# A nanobody interface on a PA3611 family virulence factor

The binder covers a surface of strands, loops and neighbouring helices on a PA3611 family quorum-sensing-regulated virulence factor from Pseudomonadaceae. All structures and binding outcomes here are predictions, with no measurements behind them.

Target sequence: MHRWLLMLAPALVAAPLQAQSLKDFELRQTLEQVARQSSEGTPRAINENLLDRGYTVEGDELINHIDVQPRHAAKMRDNPALVREQLTRSVCSNQSYRQLLARGATLRYDFKEYESNRPITSERFETADCTGE

Starting nanobody (VHH, 118 residues): EVQLLESGGGEVQPGGSLRLSCAASGFTFGDYYMHWYRQAPGKQREWVSTIDDDGDTSYAESVKGRFTISRDNAKNTLYLQMSSLRAEDTAVYYCARAFGEFAIVDVWGQGTLVTVKP

This is the structural model for those sequences.
Amino acid sequence: MHRWLLMLAPALVAAPLQAQSLKDFELRQTLEQVARQSSEGTPRAINENLLDRGYTVEGDELINHIDVQPRHAAKMRDNPALVREQLTRSVCSNQSYRQLLARGATLRYDFKEYESNRPITSERFETADCTGE
Amino acid sequence: EVQLLESGGGEVQPGGSLRLSCAASGFTFGDYYMHWYRQAPGKQREWVSTIDDDGDTSYAESVKGRFTISRDNAKNTLYLQMSSLRAEDTAVYYCARAFGEFAIVDVWGQGTLVTVKP
């Protein structure tokens, strides 16, 4: 009786962790595939001010690395709330991104100044960032 | 549903001209930055031109003086007037949108093929 109850307790704790670990593994594999596919053809100009350097994965974060022309970088540093607002609108209007966020991914944009590599801002988005949309 | 649909591609001789159109639907067209991109066979997709929501324009160096981007907000249509076409302008041309100057392209068209033949 006593040994039987102890074996049930460890199994109950392990089962939720095993299910979460499988979901985490499948998400990680999906993010790595998305990063590889989305990085094809980079570096690629987005416009005269922004250069897409490609995507990487860190844990559950899908990271887009973007180089920025110096004058535009200064505008971004001076307008952080507007940068966040405009990126939020782009992320939350993209159904594929919303599906990744709903699975527990974080979308991250790392902006760095072209040539100097000085950081400008890093913007992270989780599913809660799109609830008002 | 947001949609961008390009048209006006075709075959043209070197030195010739074409006008591309992009019909937009499902969003407030005048609030968006609009872009043209192109992808030549075997090459990466590259930026060609931008027109912002105020009508200000910018161009990749390879097309300056030969291409003109414009928009007609009443018709929800983006245009690319291409002139003095060269063999290296052969590509699939894509319409794209972004919200504001800090945003990334969030919607792409399906593309229209431009072929410059000798």

Residues are numbered sequentially along each chain, not by an antibody scheme. Initially, binder framework residues Tyr37 and Trp47 meet the target around Ile46, while CDR3 reaches the helices bearing target His72 and Gln86. Each design is made from, and compared with, the best so far, called the reference.

## CDR3 between the target's strands and helices

Incorporating G100L is predicted to reduce affinity sharply. Binder Gly100 only grazes target Gln86, and with leucine no reliable pose emerges. The loop may need glycine's small size or backbone freedom.

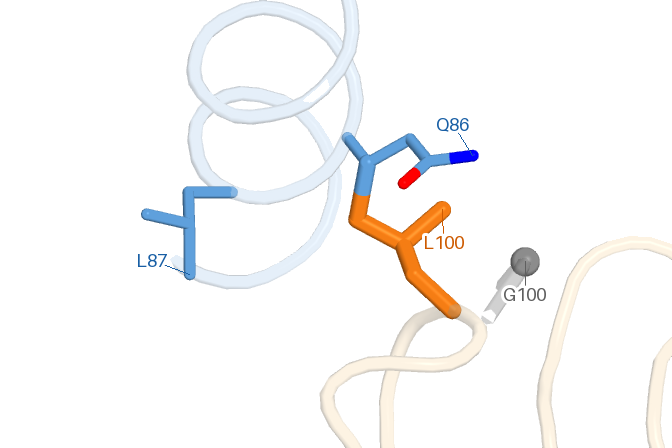
G100L beside target Gln86 and Leu87, with the old side chain gray, the new one orange and target residues blue. Only one of the repeated predictions is pictured each time, with dashes for its possible hydrogen bonds; the text follows the consensus of the predictions, so the two can differ.

I104K gives stronger predicted binding than the reference and is carried forward. Isoleucine rests against target Ile46 and Tyr109. Lysine keeps the Ile46 contact, forms a salt bridge with target Asp52 and hydrogen-bonds to target Tyr55 and Asn64. Its hydrocarbon stem and polar tip appear to suit this mixed strand surface.

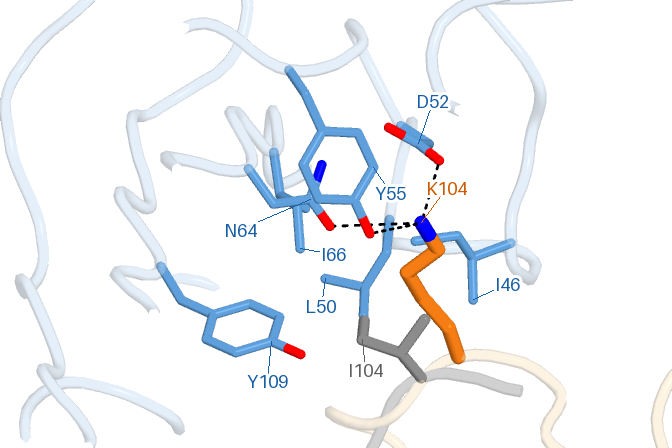
I104K with target Ile46, Asp52, Tyr55, Asn64 and Tyr109.

When F102Y is modeled, the complex is stabilized, and this design becomes the reference. Phenylalanine lies among target His72, Met76, Leu82, Val83 and Gln86. Tyrosine retains the Met76 and Val83 packing and the backbone hydrogen bond to Gln86. It adds a hydrogen bond to His72, a plausible source of the gain.

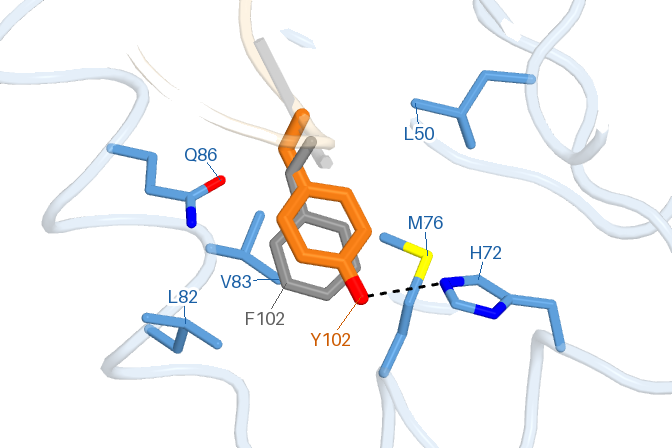
F102Y among target His72, Met76, Leu82, Val83 and Gln86.

In terms of predicted binding, Y102R is a large step backward. Tyrosine's fit against target His72, Met76 and Val83 gives way to a complex that cannot be placed with confidence. A flexible, charged side chain probably suits this partly nonpolar pocket poorly.

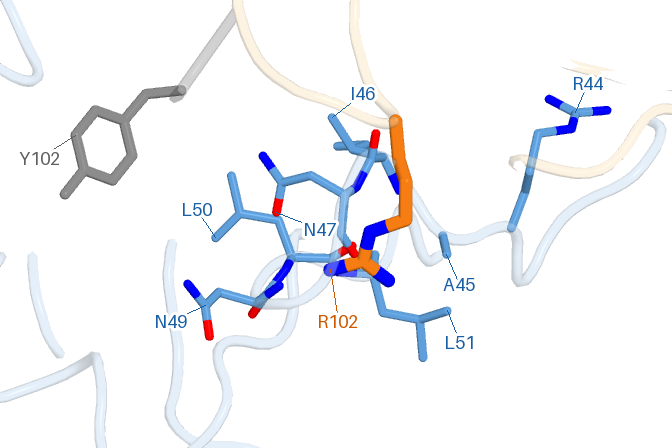
Y102R laid onto the reference pose, near target Arg44, Ile46, Asn47 and Leu50.

Incorporating Y102V is expected to reduce affinity greatly. Valine still touches target Val83 and picks up Leu50, Leu87 and Phe111, but loses His72 and Met76. The backbone hydrogen bond from binder Arg45 to target Arg44 also disappears. Nonpolar contact alone does not seem to replace the reach of an aromatic ring.

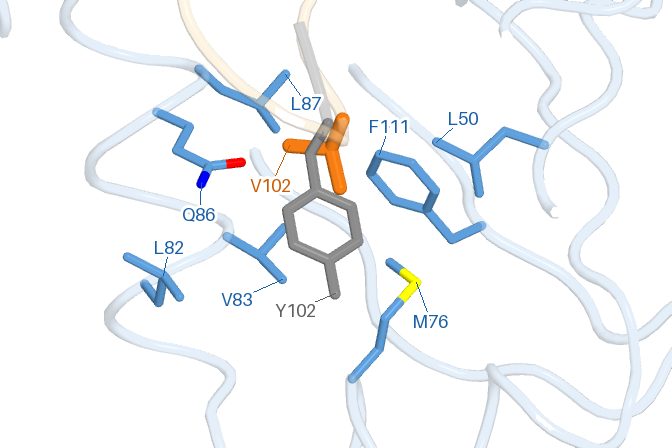
Y102V with target Leu50, Met76, Val83, Leu87 and Phe111.

## Polar surfaces around the helical pocket

F99N and the reference are equivalent in predicted binding, so phenylalanine stays. It lies along target Arg89, Ser90 and Ser93, whereas asparagine meets only Arg89 and Ser90. This polar helix face apparently does not require a large hydrophobic ring.

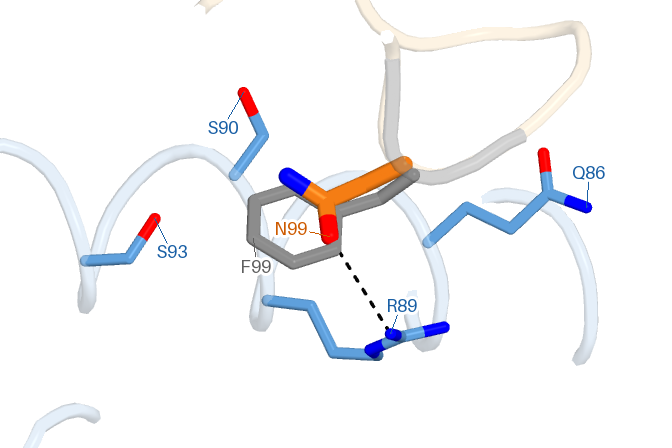
F99N beside target Arg89, Ser90 and Ser93.

When E101L is modeled, the complex is destabilized. The backbone hydrogen bonds to target Asn47 and Gln86 persist, but glutamate's hydrogen bonds to target Asn49 and His72 are replaced by packing against Asn47 and His72. A nonpolar side chain may be a poor match for these polar neighbours.

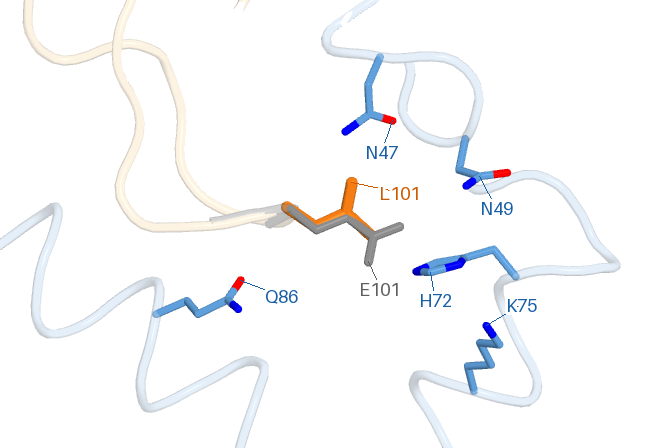
E101L with target Asn47, Asn49, His72 and Gln86.

For predicted binding, the reversion K104I is a major setback. Isoleucine now contacts target Tyr97, giving up lysine's interactions with target Ile46, Asp52, Tyr55 and Asn64. Binder Arg45 also loses its bond to target Arg44. The result supports the value of a polar group facing the strands.

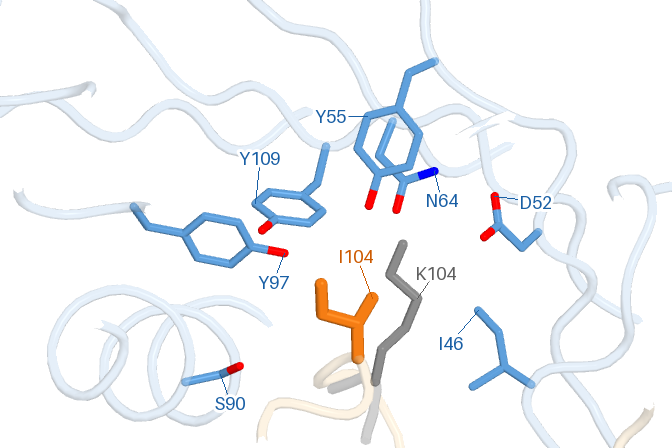
K104I with target Ile46, Asp52, Tyr55, Asn64 and Tyr97.

Incorporating H35Y+Y102Q is predicted to lower affinity substantially. In CDR1, His35 makes little contact with target Ile46, while tyrosine packs against and hydrogen-bonds to target Asn47. Binder Gln102 reproduces the contacts of Tyr102, but hydrogen bonds from binder Arg45 to target Arg44 and from binder Glu101 to target His72 are lost. Removing the ring at 102 may matter, although neither mutation is tested alone.

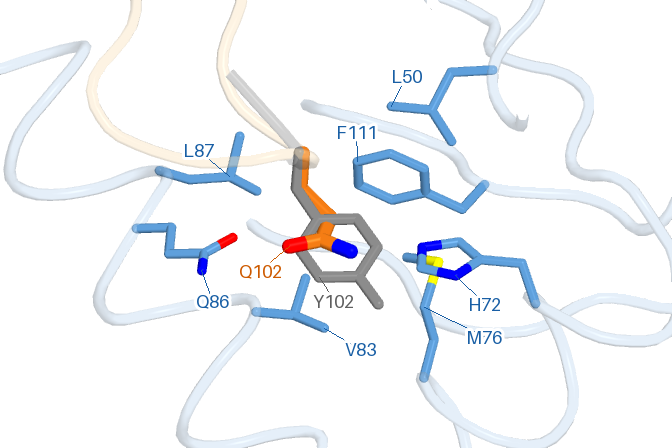
Y102Q among target His72, Met76, Val83 and Gln86.

## The Gln86 helix and its surroundings

F99H+V105P is computed to bind more strongly than the reference, and both mutations are carried forward. Like phenylalanine, histidine lies against target Arg89 and Ser90, but it also makes a backbone hydrogen bond to Arg89 and a hydrogen bond to target Ser93. Neither valine nor proline at binder position 105 has a persistent target contact. The new bonds may help, or proline may stiffen the loop; their contributions cannot be separated.

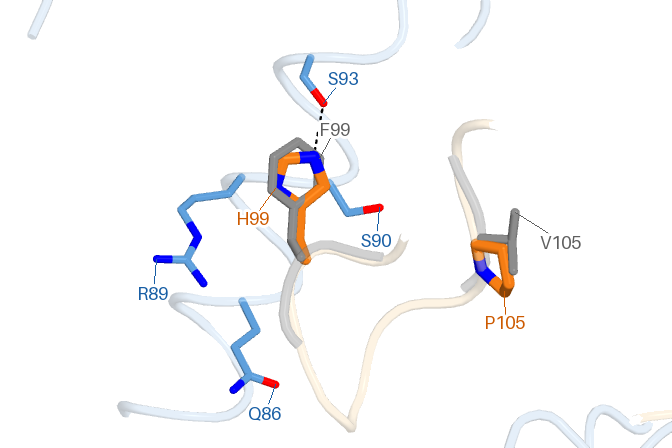
F99H+V105P with target Gln86, Arg89, Ser90 and Ser93.

When E101N+A103G is modeled, the complex is strongly destabilized. Asparagine keeps the backbone bonds of position 101 but loses the hydrogen bonds to target Asn49 and His72. Glycine, like alanine, only skims target Leu87 and Ser90. Between the two mutations, binder Tyr102 loses its backbone bond to target Gln86, suggesting a loop shift that either could cause.

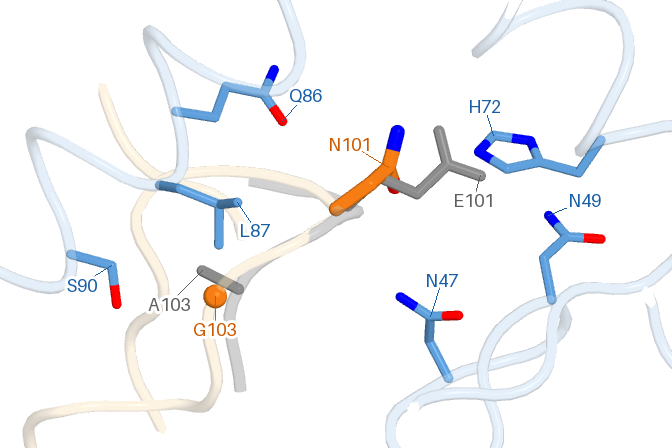
E101N+A103G with target Asn47, Asn49, His72, Gln86, Leu87 and Ser90.

In predicted binding, H99F+K104P is a step backward. Phenylalanine contacts the same helix face without histidine's hydrogen bonds. Proline touches target Ile46 but cannot make lysine's polar links to target Asp52, Tyr55 and Asn64. Either loss could contribute, as could proline's constraint on the backbone.

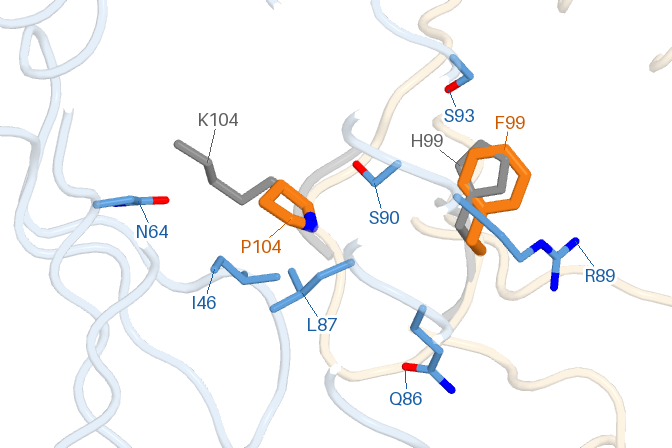
H99F+K104P with target Ile46, Asn64, Arg89, Ser90 and Ser93.

Incorporating E101Q is not expected to alter affinity appreciably, and glutamate is retained. Glutamine preserves the backbone bonds to target Asn47 and Gln86 but lacks the hydrogen bonds to target Asn49 and His72. Those side-chain bonds and the negative charge therefore seem dispensable, and leucine's earlier penalty more likely reflects its nonpolar character or branched shape.

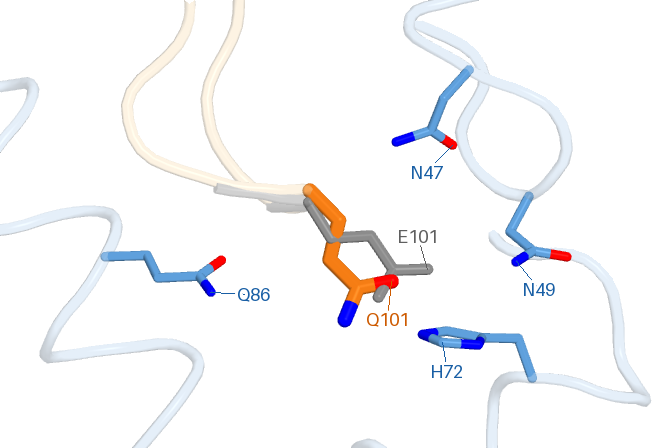
E101Q beside target Asn47, Asn49, His72 and Gln86.

## The strand face and adjoining helices

Against the reference, Y102F+K104I is predicted to be much weaker. Phenylalanine occupies the helical pocket without a hydrogen bond to target His72. Isoleucine keeps target Ile46 and gains a backbone bond to target Ser90, but loses Asp52, Tyr55 and Asn64. The direction agrees with the earlier single mutations at both positions.

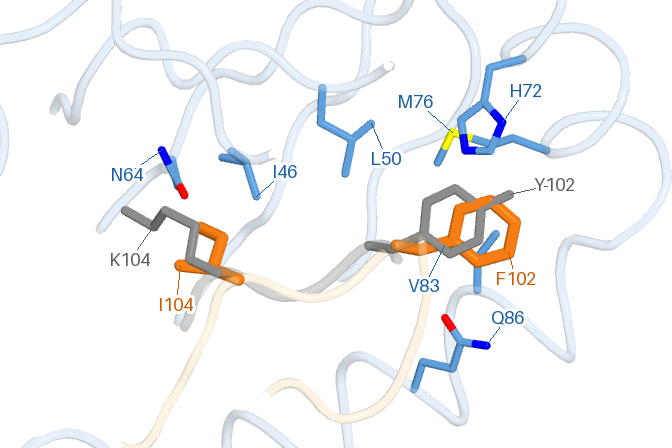
Y102F+K104I with target Ile46, Asn64, His72, Met76 and Val83.

Modeling T50A+G100P destabilizes the complex severely. In CDR2, alanine loses threonine's marginal contact with target Asn47. Proline presses against target Gln86, which glycine only brushes, while hydrogen bonds from binder His99 to target Ser93 and from binder Glu101 to target Asn49 disappear. A need for glycine would fit both this design and G100L, but T50A may share the cost.

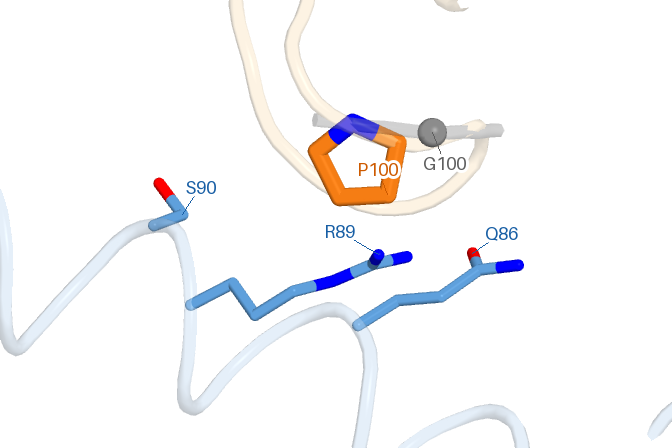
G100P beside target Gln86, Arg89 and Ser90.

In terms of predicted binding, K104N is neither a gain nor a loss, so lysine stays. Asparagine still touches target Ile46 and hydrogen-bonds to target Asp52 and Asn64, without the salt bridge or the Tyr55 bond. Hydrogen bonding thus appears more important here than positive charge.

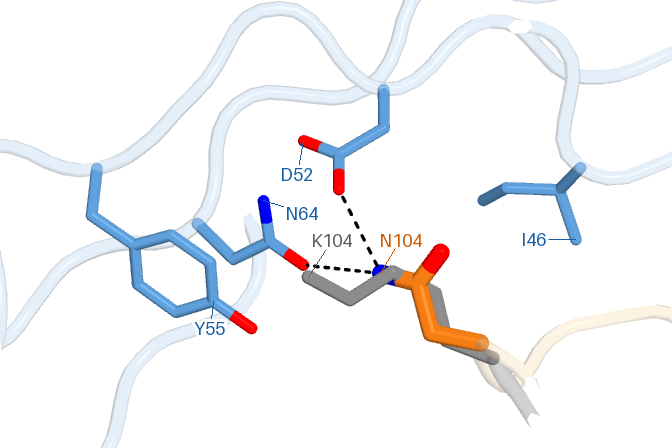
K104N with target Ile46, Asp52, Tyr55 and Asn64.

## The whole interface

The best design carries F99H+F102Y+K104 substitutions together with V105P; relative to the start, its full set of mutations is F99H+F102Y+I104K+V105P. It is predicted to bind far better than the starting nanobody, and its interface is modeled with confidence.

Final sequence: EVQLLESGGGEVQPGGSLRLSCAASGFTFGDYYMHWYRQAPGKQREWVSTIDDDGDTSYAESVKGRFTISRDNAKNTLYLQMSSLRAEDTAVYYCARAHGEYAKPDVWGQGTLVTVKP

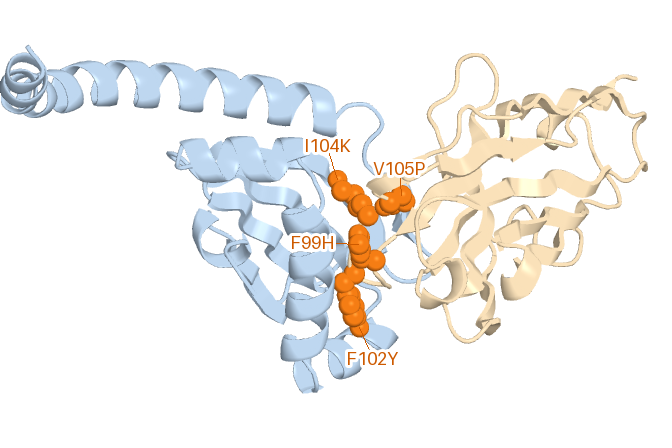
The final complex, with the target pale blue, the binder pale orange and side chains that differ from the start as orange spheres.

The predictions favor a binder whose framework Tyr37, Arg45 and Trp47 rest along target Arg44 to Glu48 while CDR3 spans strands and helices. Binder position 102 does best with an aromatic ring against target Met76 and Val83, preferably tyrosine, which also bonds to target His72. Position 104 favors lysine or asparagine, touching target Ile46 while making polar contacts with Asp52 and Asn64. Position 101 accepts glutamate or glutamine, with its backbone bonded to target Asn47 and Gln86. Binder His99 and Pro105 are favored as a pair.

The predictions argue against arginine or valine at binder position 102, isoleucine at 104 and leucine at 101. They also support keeping binder Gly100 and, less certainly because they change only in paired mutations, His35, Thr50 and Ala103.